The starting design was a nanobody (VHH) of 118 residues, and the model could not place it with confidence anywhere on its target, the ABC transporter domain of the spermidine/putrescine import ATP-binding protein PotA from Pseudomonas aeruginosa.

Target sequence: LEIRNVTRRFGDFTAVDNVSLTINTGEFFTLLGPSGCGKTTLLRMLAGFDQPDSGEIRLNGQDLAGVEPEKRPVHTVFQSYALFPHMSVAQNIAFPLKMAGVAKSEIDARVEQALKDVRLADKGGRMPTQLSGGQRQRVAIARALVNRPRLLLLDEPLSALDAKLREEMQIELINLQKDVGITFVYVTHDQGEALALSHRIAVMNQGRVEQLDAPETIYSFPRSRFVADFI

Starting nanobody: QVQLQESGGGLVQAGGSLRLSCAASGTTYSLPYSGWYRQAPGKEREFVATIERNGDIKYADSVKGRFTISRDNAKNTVYLQMNSLKPEDTAVYYCAVAFAGDIANIYWGQGTQVTVSS

Backbone model:
Amino acid sequence: LEIRNVTRRFGDFTAVDNVSLTINTGEFFTLLGPSGCGKTTLLRMLAGFDQPDSGEIRLNGQDLAGVEPEKRPVHTVFQSYALFPHMSVAQNIAFPLKMAGVAKSEIDARVEQALKDVRLADKGGRMPTQLSGGQRQRVAIARALVNRPRLLLLDEPLSALDAKLREEMQIELINLQKDVGITFVYVTHDQGEALALSHRIAVMNQGRVEQLDAPETIYSFPRSRFVADFI
Amino acid sequence: QVQLQESGGGLVQAGGSLRLSCAASGTTYSLPYSGWYRQAPGKEREFVATIERNGDIKYADSVKGRFTISRDNAKNTVYLQMNSLKPEDTAVYYCAVAFAGDIANIYWGQGTQVTVSS
Repeated sequence: LEIRNVTRRFGDFTAVDNVSLTINTGEFFTLLGPSGCGKTTLLRMLAGFDQPDSGEIRLNGQDLAGVEPEKRPVHTVFQSYALFPHMSVAQNIAFPLKMAGVAKSEIDARVEQALKDVRLADKGGRMPTQLSGGQRQRVAIARALVNRPRLLLLDEPLSALDAKLREEMQIELINLQKDVGITFVYVTHDQGEALALSHRIAVMNQGRVEQLDAPETIYSFPRSRFVADFI
Repeated sequence: QVQLQESGGGLVQAGGSLRLSCAASGTTYSLPYSGWYRQAPGKEREFVATIERNGDIKYADSVKGRFTISRDNAKNTVYLQMNSLKPEDTAVYYCAVAFAGDIANIYWGQGTQVTVSS
């Protein structure tokens, strides 16, 4: 995934200011920064819900300009990962496959595997109201992964969880990403999450990348006062 | 930025009718899944009606025969025609959609109040 000199403006406000990043295949990559730093705007442009005013975004050498979101090999898990409350766990996970016209017998097999991948193999018949917050999160991730995207975007997926469950889910996310081998772009304002989860972190401020390094380098050798103060 | 705009709520006498609309703006992408949910004070949000790209429609038992869901794909708008309204239908009504290309996520509107007086 290559982001090349991408700028996005809303009137006089520049939400993303000439950002260039290269994200490796199979990497757990994190965009870290305060509210309003541009991380969500960048994530939306990756997903195709917004277009850069200038610059380009390439995935596996393909320019995503003009590629409709439905044709991008990209899925997003948002902070409020709401499940359809009238659908079972299995039905929620099956939904993207059903909308893509996949045959029912193939849907059942892929949903079963997705449930195993998120360690919910025995929960397919349950309704969302019967799940913990962490279990609902795992269902949402399974739904996002069931079509095997090349890129999974996660927008503050742990922010609604209490501290105990958040720590447990961090371990689950690390193991899941390792097991499936899909590139994750994780958006958060929590430095603890970024340091715990990531192969590399891009620290963002005011629409720009302040530092891009491995977690231990960000922690031990901040490049600016902003990064040092933020960490 | 994608926005959902619900309209058509209000105060109505029992036995009356309202038509809710939910228009998706900020995107040109189609809506393979659209639906209406409602939440009465002190209760959990509950399912009302859904319509899928293939034409499949589902209703909650409590509204079947009285409510009709429909859509206009050209306008990315979903409608809920509510007839024979009862005081029990009083709630905030929420639009929920999934967009093509981000079908794993559900987007919710801000809600529109429907109040049915006896």

Every structure, and every verdict on whether binding rose, fell or held, came from computation rather than measurement. Each round altered the baseline, meaning the best design so far. Residues are numbered sequentially along each chain, not by an antibody scheme, and all substitutions were in the nanobody.

## Round 1: position 103

Leucine was put in place of Ile103 in CDR3, whose contacts were unknown for lack of a reliable pose. Predicted affinity increased, and the variant became the baseline. Leu103 rested against the target's Pro96 and Met99. Leucine is the same size as isoleucine but branches farther from the backbone, so shape probably made the difference.

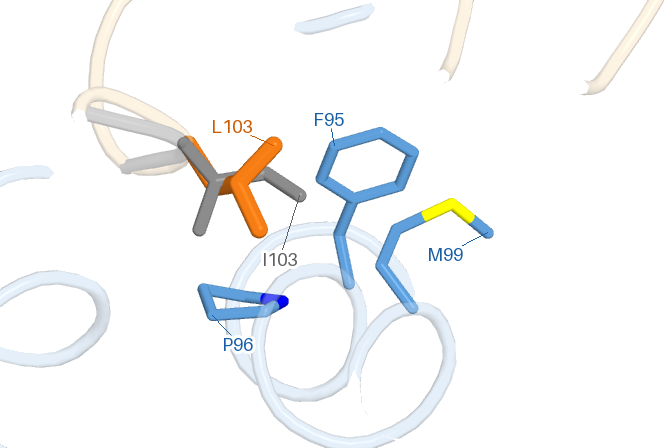
Leucine (orange) in place of Ile103 (gray), with target residues Phe95, Pro96 and Met99 (blue). Each close-up shows one of several predicted models, with close polar atoms joined by dashes; a bond that most other predictions lack is treated as absent in the text.

## Round 2: positions 100 and 106

This round combined glycine in place of Ala100 with phenylalanine in place of Ile106. The alanine had grazed target Glu70, while the isoleucine had packed against target Ala82, Leu83 and Phe84. Computed binding went down sharply, and both substitutions were dropped. No credible pose remained. Glycine may have loosened CDR3, or the ring may have crowded the isoleucine's site.

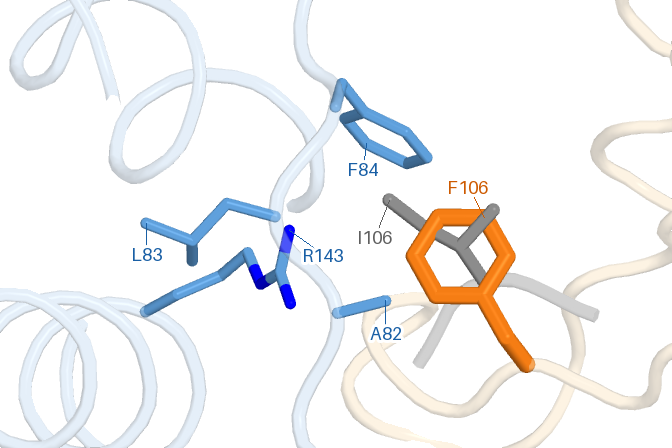
Phenylalanine in place of Ile106, with target Ala82, Leu83, Phe84 and Arg143.

## Round 3: position 33

Alanine was tried in place of Tyr33, a CDR1 residue lying against the target's Phe84, Met87 and Phe95. The variant underperformed in silico and was set aside. It could not be placed reliably, which suggested that a methyl group was too small to cover this hydrophobic patch.

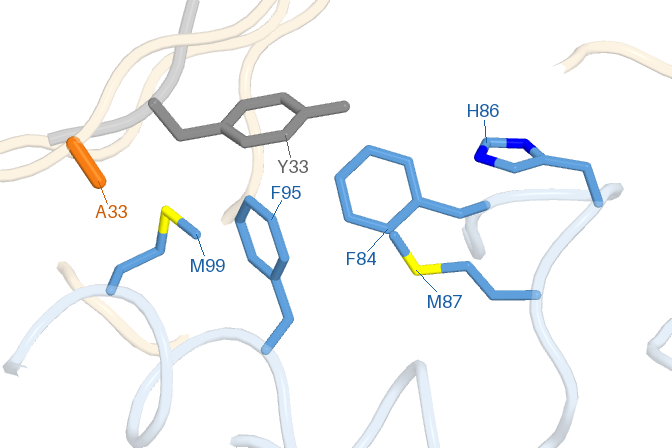
Alanine in place of Tyr33, with target residues including Phe84, Met87 and Phe95.

## Round 4: position 104

Valine went in place of Ala104, which had touched target Ala144 and made a backbone hydrogen bond to target Arg143. The calculation favored the substitution, and it was carried forward. Val104 kept those contacts and also reached the target's His75 and Pro96, probably filling space that alanine had left empty. Elsewhere, binder Tyr29 gained packing and a hydrogen bond with target Glu70.

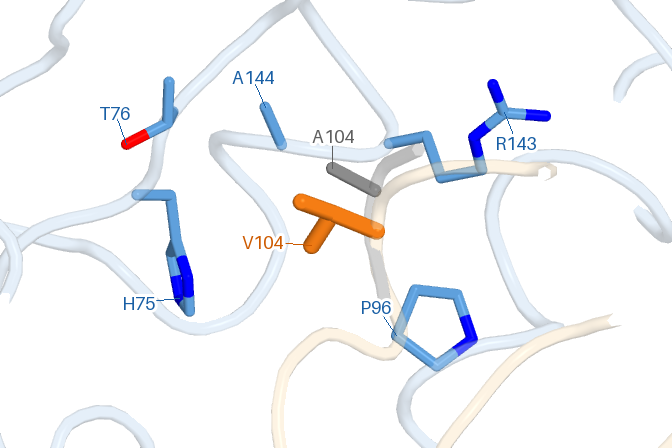
Valine in place of Ala104, with target His75, Thr76, Pro96, Arg143 and Ala144.

## Round 5: positions 32 and 104

Lysine in place of Pro32 came with serine in place of Val104. On the target, the proline had contacted Met99, and the valine His75, Pro96, Arg143 and Ala144. By the model, this variant was less likely to bind, so the baseline stood.

Lys32 lay against target Met99 and hydrogen-bonded to its backbone, but Ser104 no longer reached target His75 or Pro96. Polar links from binder Tyr37, Glu52 and Arg53 to target His86, Lys98 and Met99, respectively, also disappeared. These losses plausibly outweighed the new bond and binder Tyr33's added contact with Met99, though neither substitution was tested alone.

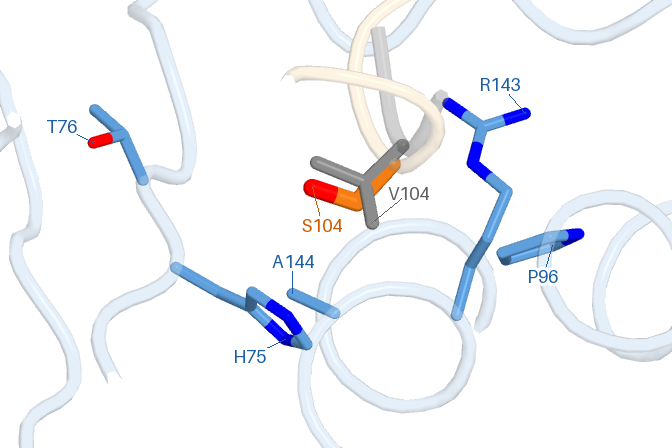
Serine in place of Val104, with target His75, Thr76, Pro96, Arg143 and Ala144.

## Round 6: position 52

Alanine was put in place of Glu52, the CDR2 residue that formed a salt bridge with target Lys98. Predicted affinity decreased greatly, and glutamate stayed. Ala52 found no stable partner. Binder Tyr29 also lost its hold on target Glu70, and binder Arg53 its bond to target Met99, although binder Asn105 gained one to the backbone of target Phe78. The charge pair may have steadied the neighboring loops as well as attracting the target.

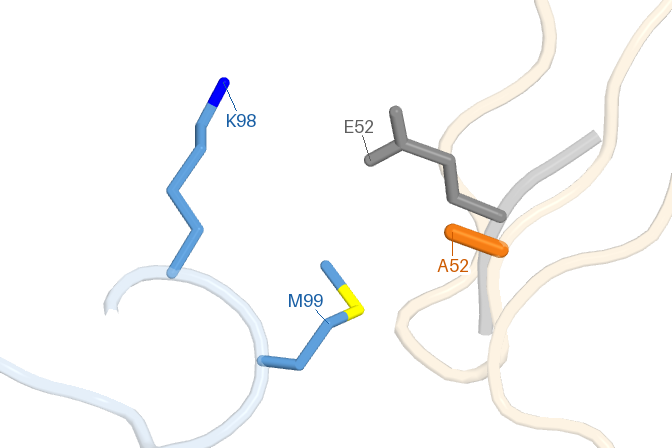
Alanine in place of Glu52, with target Lys98 and Met99.

## Round 7: position 107

Leucine was tried in place of Tyr107, which had only brushed target Phe78. The calculation disfavored it, leaving the baseline unchanged. Leu107 made no lasting contact, and its neighbor Ile106 came away from target Arg143. An aromatic ring here may have helped to position this stretch of CDR3.

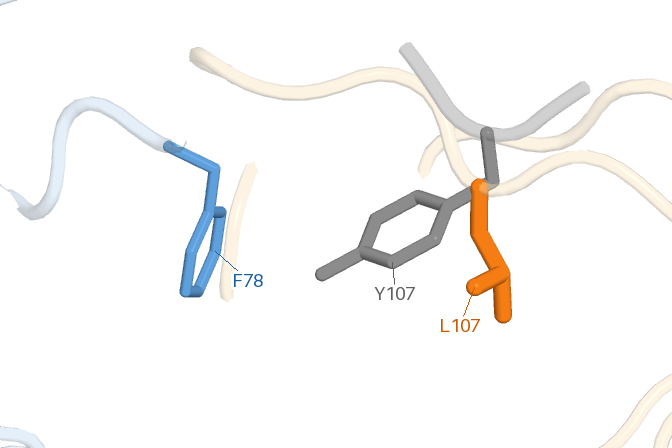
Leucine in place of Tyr107, with target Phe78.

## Round 8: positions 33 and 98

Asparagine in place of Tyr33 was paired with isoleucine in place of Ala98. Both old residues had touched target Phe95, and the tyrosine also Phe84 and Met87. The pair underperformed badly in silico and was discarded. The model gave no trustworthy pose. Losing the tyrosine ring was a plausible cause, given round 3, so the effect of isoleucine itself remained unknown.

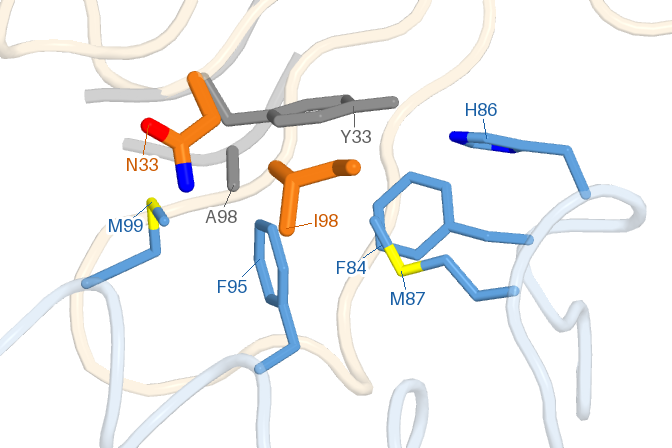
Asparagine in place of Tyr33 and isoleucine in place of Ala98, laid onto the earlier design's pose, with target residues including Phe84, Met87 and Phe95.

## Round 9: positions 98, 104 and 107

This variant had valine in place of Ala98, isoleucine in place of Val104 and tryptophan in place of Tyr107. On the target, the alanine had met Phe95, the valine had met His75, Pro96, Arg143 and Ala144, and the tyrosine had skimmed Phe78. Computed binding went up, and all three entered the baseline.

Val98 and Ile104 kept their predecessors' partners, while Trp107 now packed against target Phe78. Binder Asn105 gained a hydrogen bond to that residue's backbone, and binder Tyr29 lost its packing with target Glu70. Larger hydrophobic side chains probably filled the interface better, but no single substitution could be credited.

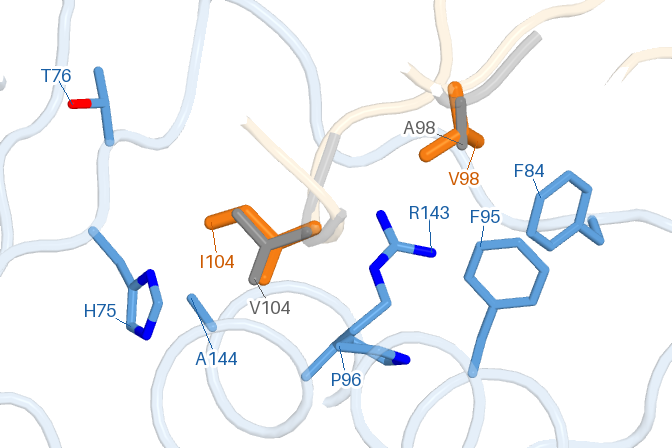
Isoleucine in place of Val104 and valine in place of Ala98, with target residues including His75, Phe95, Pro96 and Ala144.

## Round 10: positions 29, 53 and 98

Histidine went in place of Tyr29, lysine in place of Arg53 and phenylalanine in place of Val98. The tyrosine had rested on target Phe49 and Pro69, the arginine lightly on Met99, and the valine on Phe95. The combination was strongly disfavored by the calculation and was not kept. Without a dependable pose, contacts could not explain the result, although crowding by a ring at position 98 was one possibility.

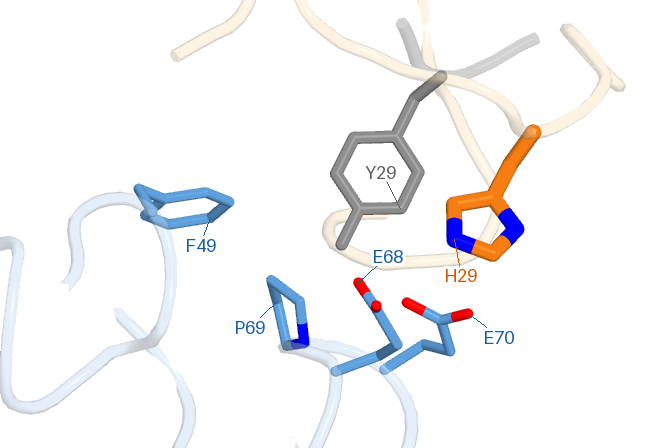
Histidine in place of Tyr29, with target Phe49, Glu68, Pro69 and Glu70.

## Round 11: position 100

Valine was put in place of Ala100, which had marginal contact with target Glu70. Predicted affinity decreased, so alanine remained. Val100 touched Glu70 just as faintly, and binder Ile104 even gained packing against target Arg143. The contacts did not account for the decline.

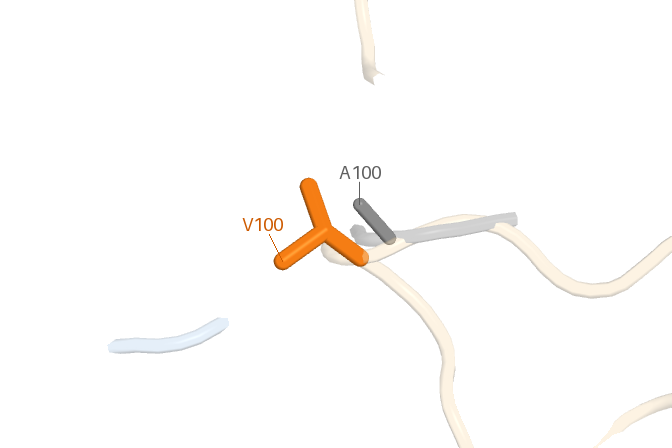
Valine in place of Ala100, with no target residue near enough to draw.

## Round 12: position 104

Glutamine was tried in place of Ile104, which had sat against target His75, Pro96 and Ala144 with a backbone hydrogen bond to Arg143. Computed binding went down, and isoleucine was retained. Gln104 kept the bond and now packed against Arg143, but lost Pro96, while binder Asn105 lost its bond to target Phe78. As with serine, a polar side chain seemed poorly suited to covering the target's nonpolar proline ring.

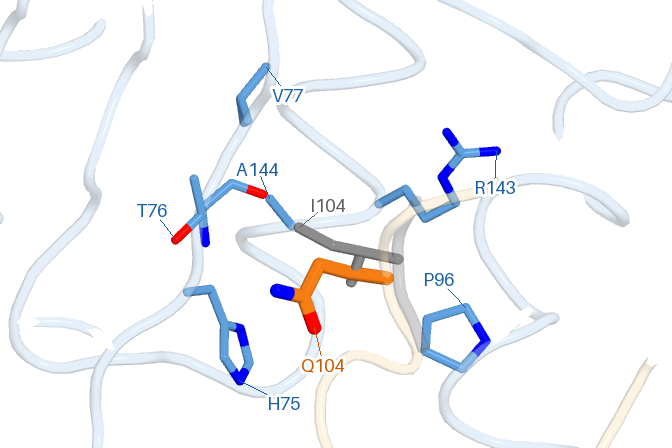
Glutamine in place of Ile104, with target residues including His75, Pro96, Arg143 and Ala144.

## Round 13: position 98

Glutamine went in place of Val98, a packing partner of target Phe95. The model judged the variant far less likely to bind, and valine stayed. Gln98 still touched Phe95, so lost contact was not the explanation. More probably, a polar amide was costly to bury against an aromatic surface that could not replace its hydrogen bonds to water.

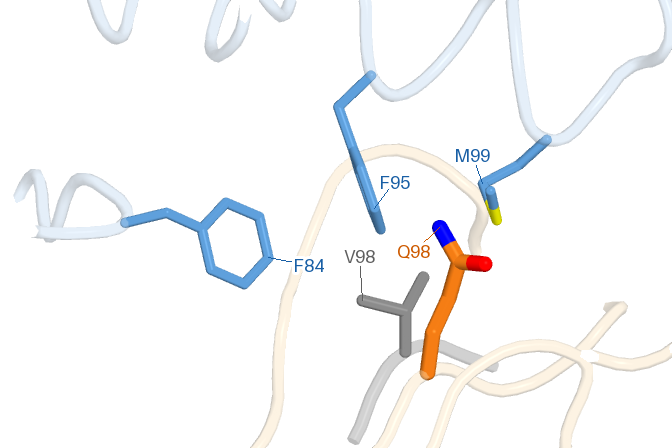
Glutamine in place of Val98, with target Phe84, Phe95 and Met99.

## Round 14: position 29

Phenylalanine was put in place of Tyr29, which had lain against target Phe49 and Pro69. Predicted affinity was essentially unchanged, and the baseline kept tyrosine. Phe29 had the same partners, suggesting that the hydroxyl group contributed little.

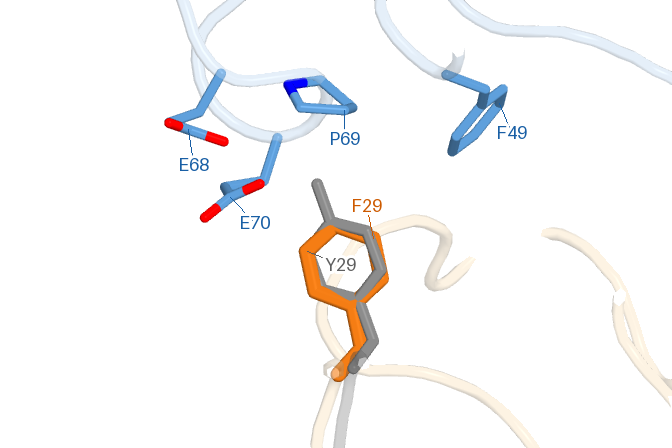
Phenylalanine in place of Tyr29, with target Phe49, Glu68, Pro69 and Glu70.

## Round 15: positions 102, 104 and 105

The substitutions were glutamine in place of Asp102, asparagine in place of Ile104 and threonine in place of Asn105. On the target, the aspartate had touched Phe49, and the isoleucine His75, Pro96, Arg143 and Ala144. Asn105 had packed against target Phe78 and hydrogen-bonded to its backbone and that of Thr76. The variant underperformed in silico and was dropped.

Gln102 still met Phe49. Asn104 gained packing with Arg143 and a bond to the Thr76 backbone but lost Pro96, and Thr105 lost the bond to Phe78. Either loss could have contributed.

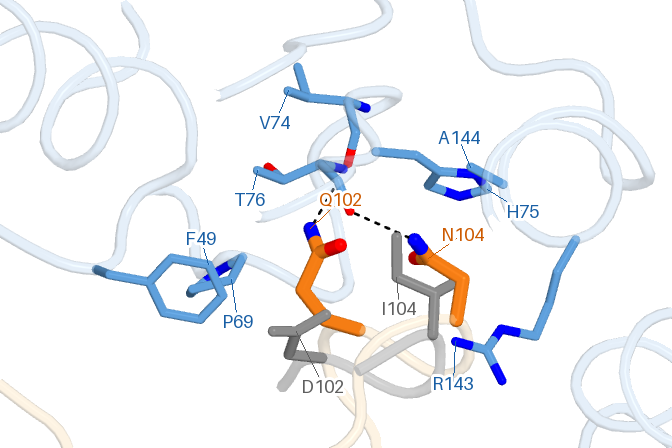
Asparagine in place of Ile104 and glutamine in place of Asp102, with target residues including Phe49, His75, Thr76 and Arg143.

## Round 16: positions 32 and 101

Alanine in place of Pro32 was combined with proline in place of Gly101. Pro32 had by then only grazed target Met99, and Gly101 had brushed target Phe49, Pro69 and Glu70. The variant outperformed the baseline in silico and replaced it.

Ala32 remained in faint contact with Met99, whereas Pro101 settled against Glu70. Binder Tyr29 lost its packing with target Pro69, as did binder Asp102 with target Phe49. Proline may have stiffened CDR3 in a suitable shape, but its effect could not be separated from the alanine's.

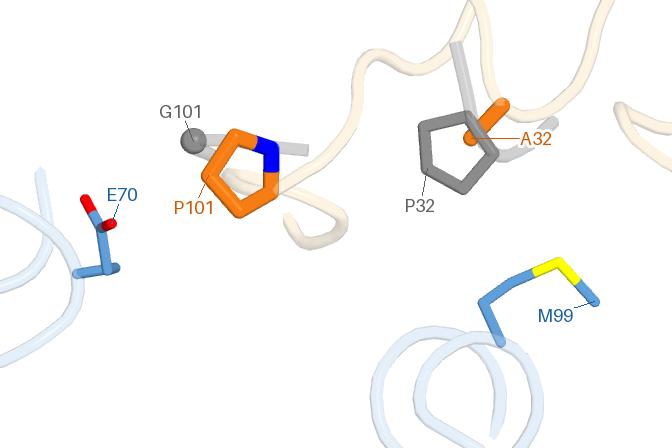
Proline in place of Gly101 and alanine in place of Pro32, with target Glu70 and Met99.

## What the predictions favored

The round 16 design was the best overall and far outperformed the start in silico, though its interface was predicted with only moderate confidence. Its new residues were Ala32, Val98, Pro101, Leu103, Ile104 and Trp107.

Final nanobody: QVQLQESGGGLVQAGGSLRLSCAASGTTYSLAYSGWYRQAPGKEREFVATIERNGDIKYADSVKGRFTISRDNAKNTVYLQMNSLKPEDTAVYYCAVVFAPDLINIWWGQGTQVTVSS

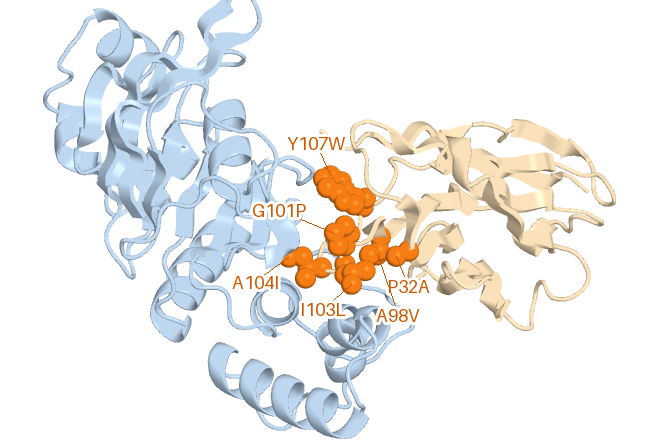
The final complex, with the target pale blue, the binder pale orange and side chains that differ from the start as orange spheres.

The predictions favored a largely hydrophobic interface led by CDR3. Branched aliphatic side chains suited its center: Val98 on target Phe84 and Phe95, Leu103 on target Pro96, Met99 and Ala100, Ile104 on target His75, Pro96 and Ala144, and Ile106 on target Ala82 through Phe84 and Arg143. Aromatic rings added to it, with Tyr33 on target Phe84 and Phe95, Trp107 on target Phe78, and Tyr29, for which phenylalanine served about equally, on target Phe49. Framework residues Tyr37, Phe47 and Trp108, never varied, covered target Pro85 and His86.

The favored polar groups had specific partners. Binder Asn105 bonded to the backbone of target Thr76 and Phe78, and Ile104 made a backbone bond to target Arg143. Glutamate was strongly preferred to alanine at binder position 52, although its salt bridge was not among the final model's contacts.

The calculations argued against polar side chains at binder positions 98 and 104, removing the rings at 33 or 107, and enlarging the binder's Ala100 to valine. Phenylalanine at 98 or 106 and glycine at 100 were suspect too, but had been tried only alongside other substitutions.